# Tuning a minibinder for AclJ

The target is AclJ, with this sequence: MLLLEHAGRRTGRVRRAVLEVTDRPGPGRYVVVSGFGDRAQWFRNVTAEPRVRISVGTRRSAPATAHRVPRDRAAALFADYPRRHPRAWARLEPAVRAACGLGPGEPLAPHVPVVELVLDPR

The starting minibinder is: EDLFEAFPDDDEDFARAERFLEAMKNDGEARRLMRELVENAEKDTQAFLEIMDKLAAKLLEENPEFYLSVVQLLDKDEMVSAFRRFLDSQ

Structures and outcomes here are all computer predictions, not measurements.

## The binder's opening loop and helical contacts

The first candidate, L3A+K76F, comes out even with the starting design in predicted affinity. Binder position 3 loses its backbone hydrogen bond to target R44. Phenylalanine at 76 removes a positive charge beside target R16 and keeps the backbone hydrogen bond to it, but loses touch with target V18. Gains and losses may cancel, and the starting sequence remains the working design.

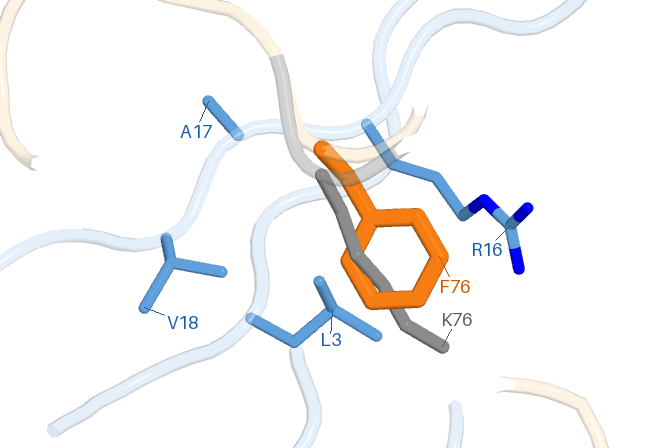
K76F beside target L3, R16 and V18, with the old side chain in gray, the new one in orange and target residues in blue. Dashes in these pictures mark polar contacts in a single prediction; the description keeps to bonds found in a majority of the models.

As far as predicted binding goes, E1M+F7I is neutral and is not kept. In the binder's opening loop, E1 only grazes target R10, and methionine finds no lasting partner. F7 rests against target R39 and Q41, while the smaller isoleucine reaches only R39, suggesting that the ring contributes little.

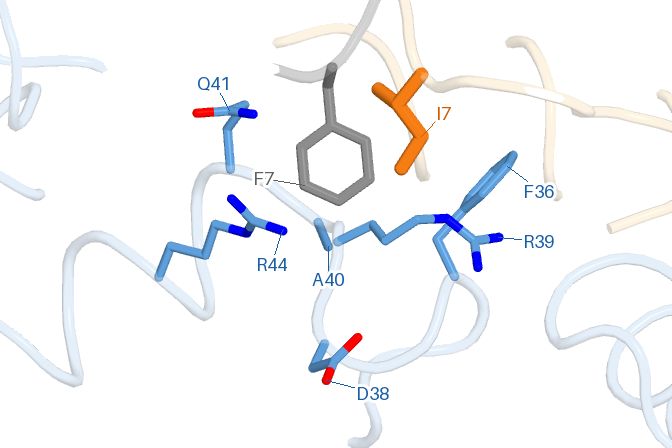
F7I near target F36, R39, Q41 and R44.

With L60I+R85A, predicted affinity rises sharply, and this becomes the working design. On binder helix 3, L60 touches only target L92, whereas isoleucine, which branches closer to the backbone, meets A88, R91 and L92. Binder F48 also gains target V18, although binder D44 loses its salt bridge to target R60. Position 85 has no stable contact either way. A snugger fit against the target helix is plausible, but neither substitution is tested alone.

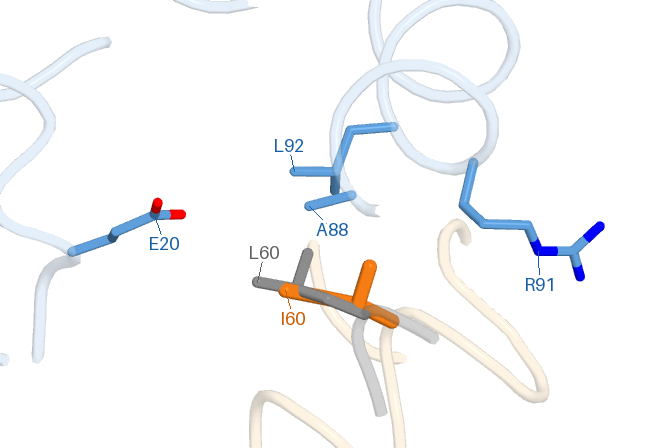
L60I with target A88, R91 and L92.

The takeaway for S69F+L73Q is that modelled binding holds steady, so the working design stays. On binder helix 4, position 69 merely brushes target F36 as either serine or phenylalanine. Glutamine at 73 lies against that ring as leucine does, so this contact seems to tolerate a polar side chain.

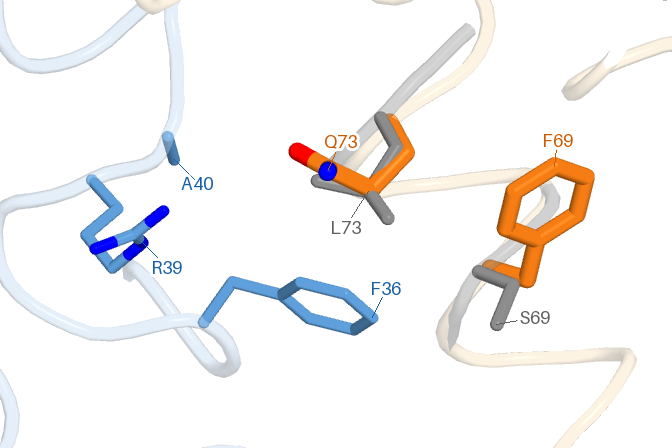
S69F and L73Q near target F36, R39 and A40.

## Around the target's M1, R15 and A95

D53V+D75W is classed as strongly affinity-reducing in the prediction and is dropped. Valine still touches target M1 but cannot make aspartate's hydrogen bond to its backbone. Tryptophan at 75 trades a salt bridge with target R15 for packing and a backbone hydrogen bond with target R16, and the binder shifts position. The new contacts apparently cannot replace what the aspartates provide.

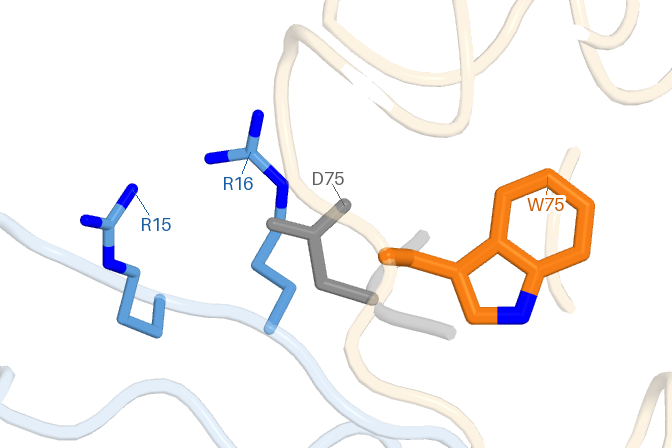
D75W beside target R15 and R16.

E62K+L68R comes out far behind the working design in computed affinity. Binder position 62 skims target R91 before and after. L68 sits among target F36, A95 and V96, and arginine keeps these neighbors while adding hydrogen bonds to the backbone of target G35 and A95. However, binder Q72 loses its contacts with target V33 and S34. Placing a charge in this greasy patch probably costs more than the new bonds repay.

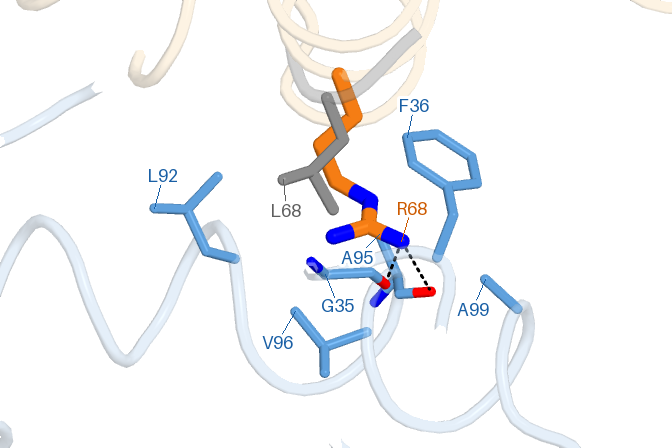
L68R among target G35, F36, A95 and V96.

For expected binding, P8D+T45D is neutral and is left behind. Binder position 8 goes from no regular contact to a glancing one with target R39. T45 is on the fringe of target L3, S55 and R60, and aspartate settles against that leucine. Neither new acid forms a salt bridge, despite the nearby arginines.

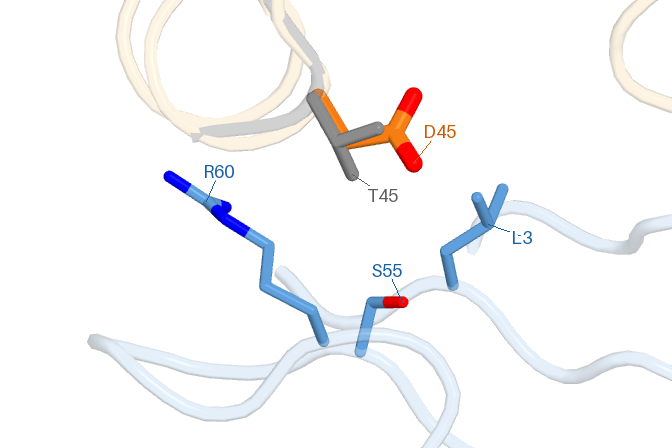
T45D near target L3, S55 and R60.

For P64L+E65I, predicted affinity falls steeply. P64, at the start of binder helix 4, nestles against target R91, L92 and A95. Leucine holds none of these contacts. The binder moves, and position 65 leaves target A95 for A88, R91 and L92, while binder Y67 loses its hydrogen bond to target E20. Leucine may be too bulky for this close approach.

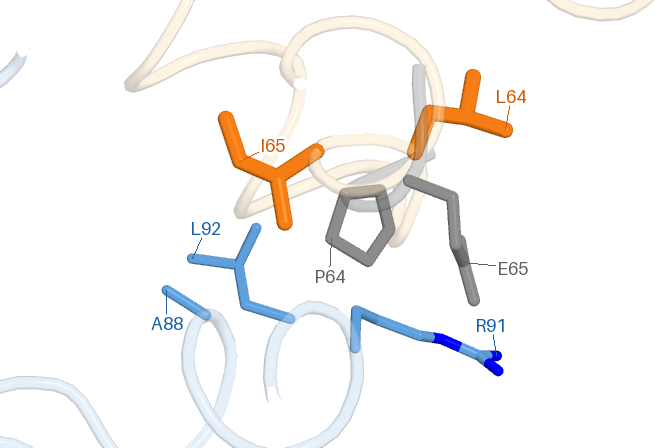
P64L and E65I by target A88, R91 and L92, with the old binder laid onto the new pose.

## Along the target's N-terminus and strands

The verdict on Y67W+K76L is that predicted binding deteriorates. Binder Y67 touches target M1 and L92 and hydrogen-bonds to E20, but tryptophan retains only M1. Leucine at 76 preserves the backbone pairing with target R16 while losing target L3 and V18. Since an earlier candidate tolerates phenylalanine at 76, lysine itself seems dispensable, leaving the lost hydrogen bond or thinner packing as likelier causes.

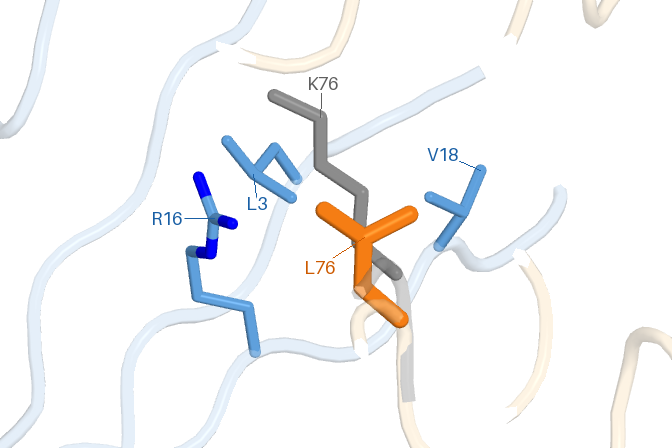
K76L with target L3, R16 and V18.

The prediction classes Y67I+K76D as severely affinity-reducing. No reliable binding arrangement emerges, so the new contacts are unknown. Isoleucine cannot supply tyrosine's hydrogen bond to target E20. Aspartate might seem a good match for target R16, but it lacks the long carbon chain that lysine lays across target L3 and V18. Either loss could matter.

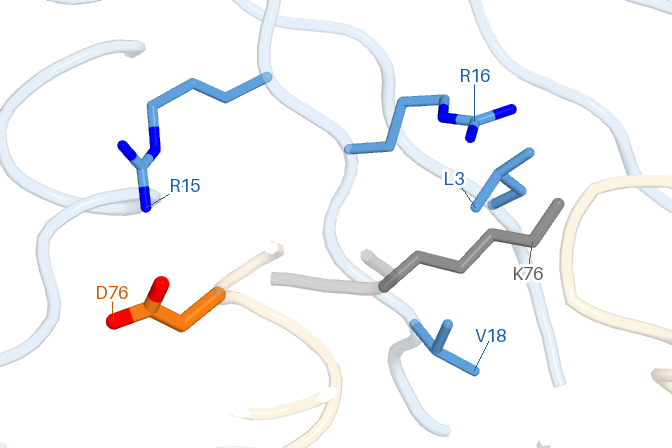
K76D near target L3, R15, R16 and V18, with the variant laid onto the earlier design's pose.

In modelled affinity, F48L+L49R lands far behind the working design. Leucine at 48 hardly reaches target V18, which phenylalanine presses against. L49 covers target M1, L2 and L3, whereas arginine leaves L3 and extends to S55, V56 and the backbone of G57. Binder M52 also loses target M1, and binder Y67 its bond to target E20. This stretch of helix 3 appears to need its hydrophobic packing intact.

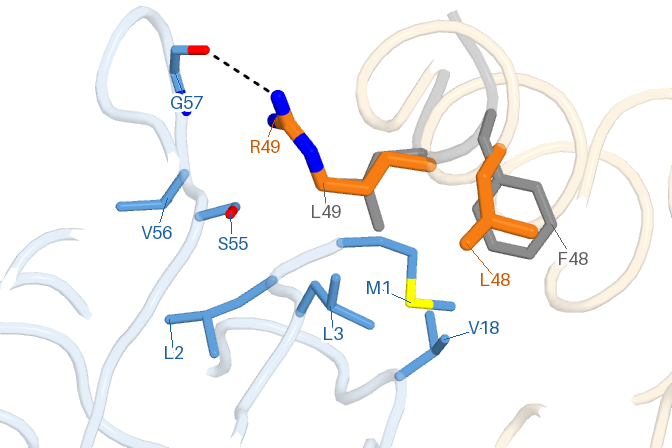
F48L and L49R among target M1, L2, L3, V18 and G57.

M52R+E78D is highly detrimental to predicted binding. In the working design, binder M52 lies against target M1, and binder E78 forms a salt bridge with target R15. The candidate cannot be placed with confidence, so any explanation is tentative: arginine brings charge to a nonpolar contact, and the shorter aspartate may not reach its partner.

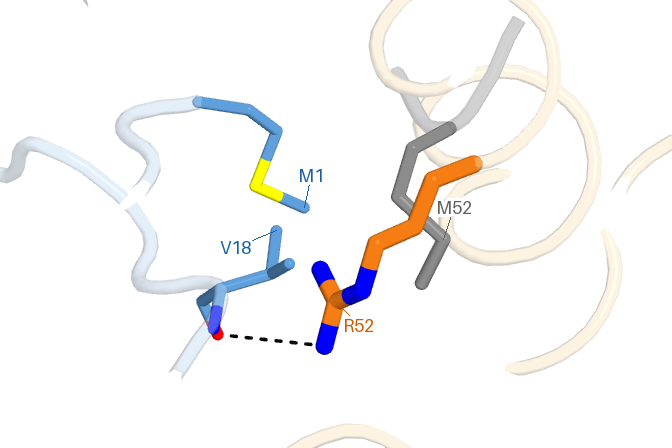
M52R beside target M1 and V18.

With L49V+V71I, expected affinity falls, again leaving the working design in place. Valine at 49 keeps target M1 but gives up L2 and L3. Isoleucine at 71 turns a faint contact with target L19 into a firm one. Both replacements tried at 49 lose target L3, which suggests that leucine's shape suits this spot, though added bulk at 71 could also hurt.

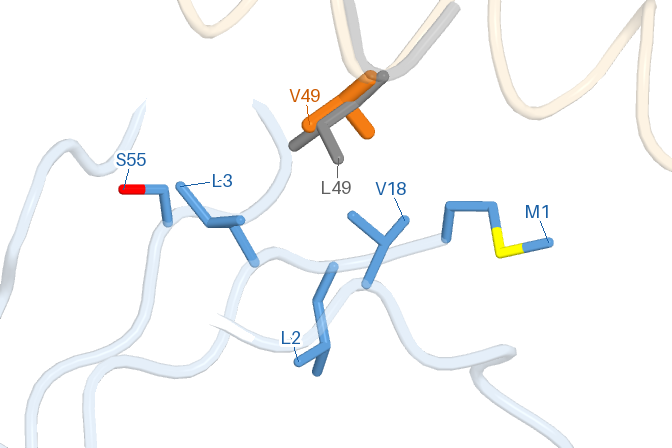
L49V near target M1, L2 and L3.

The takeaway for A6L+M79I is that computed binding holds steady, and neither substitution is carried forward. Binder position 6 has no persistent partner in either form. On helix 5, isoleucine at 79 meets target V18 just as methionine does, so either hydrophobic side chain seems to serve.

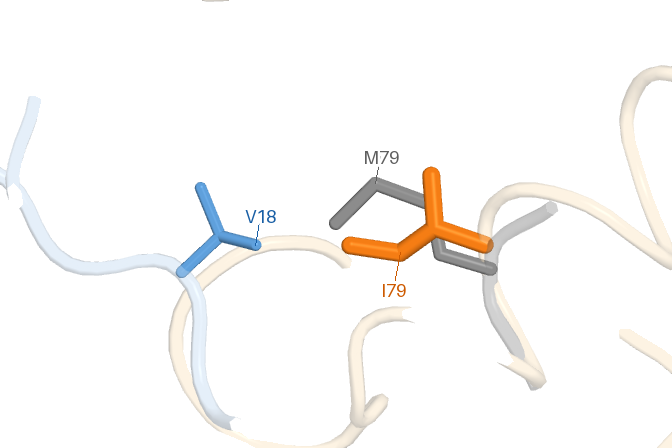
M79I beside target V18.

## Binder helix 4 and its surroundings

V71T+A82L is classed as affinity-enhancing in the prediction and becomes the working design. Threonine is about the size of valine but adds a hydroxyl, and both only graze target M1, V18 and L19. Binder position 82 makes no consistent contact as alanine or leucine. The contacts do not explain this gain.

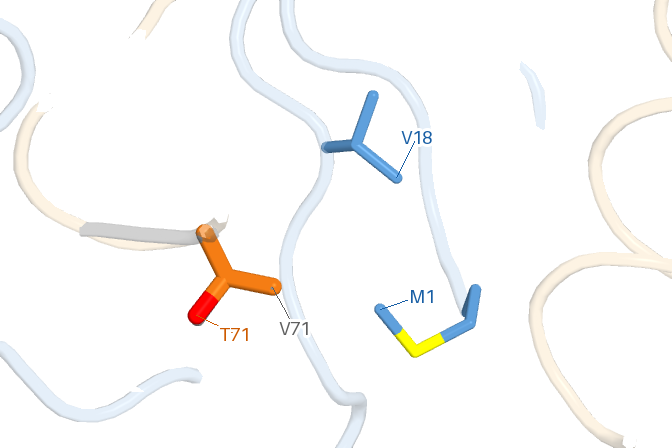
V71T near target M1 and V18.

Set against this new working design, D2R+P64K comes out far behind in predicted affinity. Binder position 2 has no stable partner before or after. Lysine at 64 loses proline's contacts with target R91, L92 and A95, the binder shifts, and its I60 parts from target A88 and L92. As with leucine, a larger residue at 64 accompanies a displaced binder.

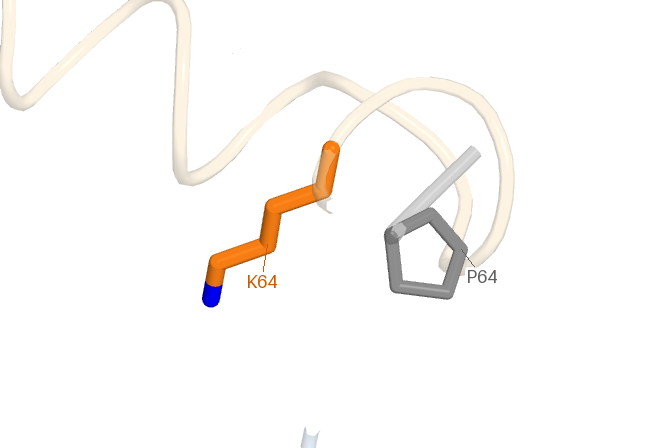
P64K, with the old binder laid onto the new pose and no target residue close enough to draw.

As far as modelled binding goes, F20V+P64G is beneficial, and both substitutions join the working design. Position 20, in binder helix 1, has no regular target contact either way. Glycine only brushes target R91, L92 and A95, where proline sits firmly, but binder I60 gains packing against R91. Taken with the leucine and lysine results, this suggests that small size matters more at 64 than proline's rigidity, although F20V may contribute indirectly.

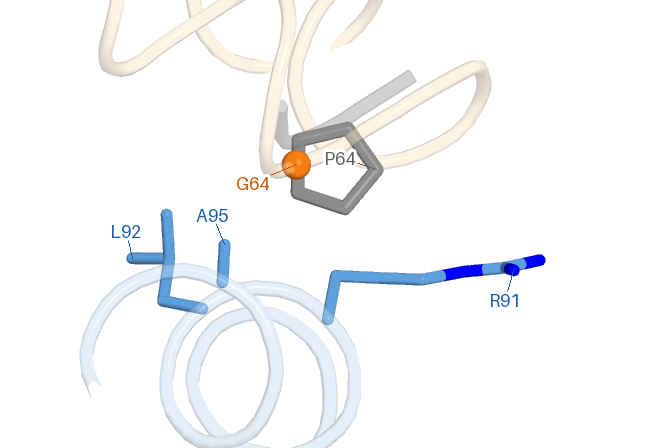
P64G facing target R91, L92 and A95.

## Binder helices 3 and 5

For M52F+N63S, predicted affinity stays level, and the working design is unchanged. Phenylalanine at 52 keeps target M1 and adds V18, but neighboring binder D53 loses its hold on M1, including the hydrogen bond. Position 63 remains without a lasting contact. The ring seems to be accommodated, perhaps by trading one interaction for another.

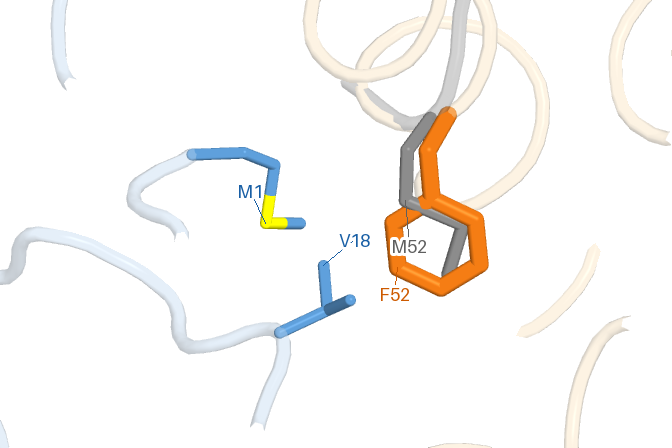
M52F with target M1 and V18.

The verdict on P8K+D77E is that expected binding holds steady, so the pair is not adopted. Neither proline nor lysine at 8 engages the target. Glutamate at 77 keeps aspartate's charge but loses the salt bridge to target R16, while binder D10 gains one with target R39, which may compensate.

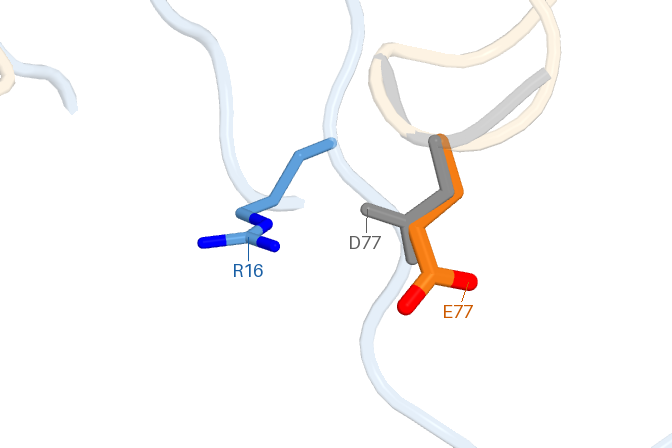
D77E beside target R16.

## What AclJ wants from a binder

The best design carries F20V+L60I+P64G+V71T+A82L+R85A and is predicted to bind far better than the start, with a confidently modelled interface.

Its sequence is: EDLFEAFPDDDEDFARAERVLEAMKNDGEARRLMRELVENAEKDTQAFLEIMDKLAAKLIEENGEFYLSVTQLLDKDEMVSLFRAFLDSQ

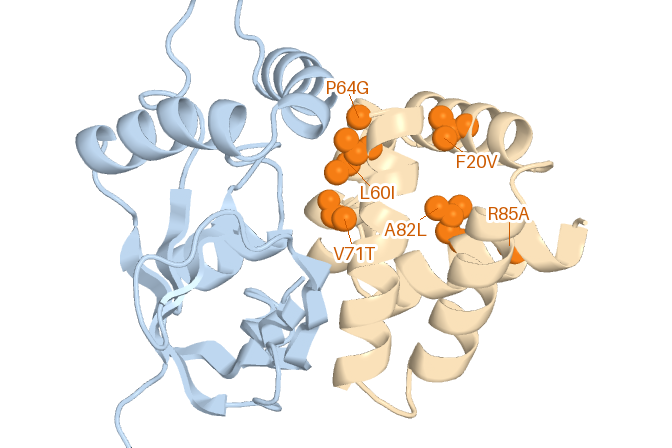
The whole final complex, with the target in pale blue, the binder in pale orange and side chains that differ from the start as orange spheres.

The predictions favor hydrophobic side chains on two target patches. Binder F48, L49, M52 and M79 cover the region around target M1, L3 and V18, with leucine preferred at 49 and some freedom at 52 and 79. Binder I60 and L68 cover the target helix from A88 to V96, with L68 also reaching target F36. Between those two binder residues, position 64 does best when small.

Polar contacts surround this packing. The favored design keeps Y67 bonded to target E20, D53 to the backbone of target M1, and Q72 to target W42 and the backbone of V33 and G35. An aspartate at 75 pairs with target R15. Position 76 bonds backbone to backbone with target R16 and seems to need a side chain that reaches target L3, as lysine and phenylalanine do.

The predictions disfavor candidates with arginine at binder positions 49, 52 or 68, a long side chain at 64, a replacement for Y67, or the loss of both D53 and D75. Because substitutions come in pairs, each of these assignments is an inference. Changes confined to the opening loop's contacts appear to matter little, and extra hydrogen bonds do not rescue candidates that put charge into the hydrophobic patches.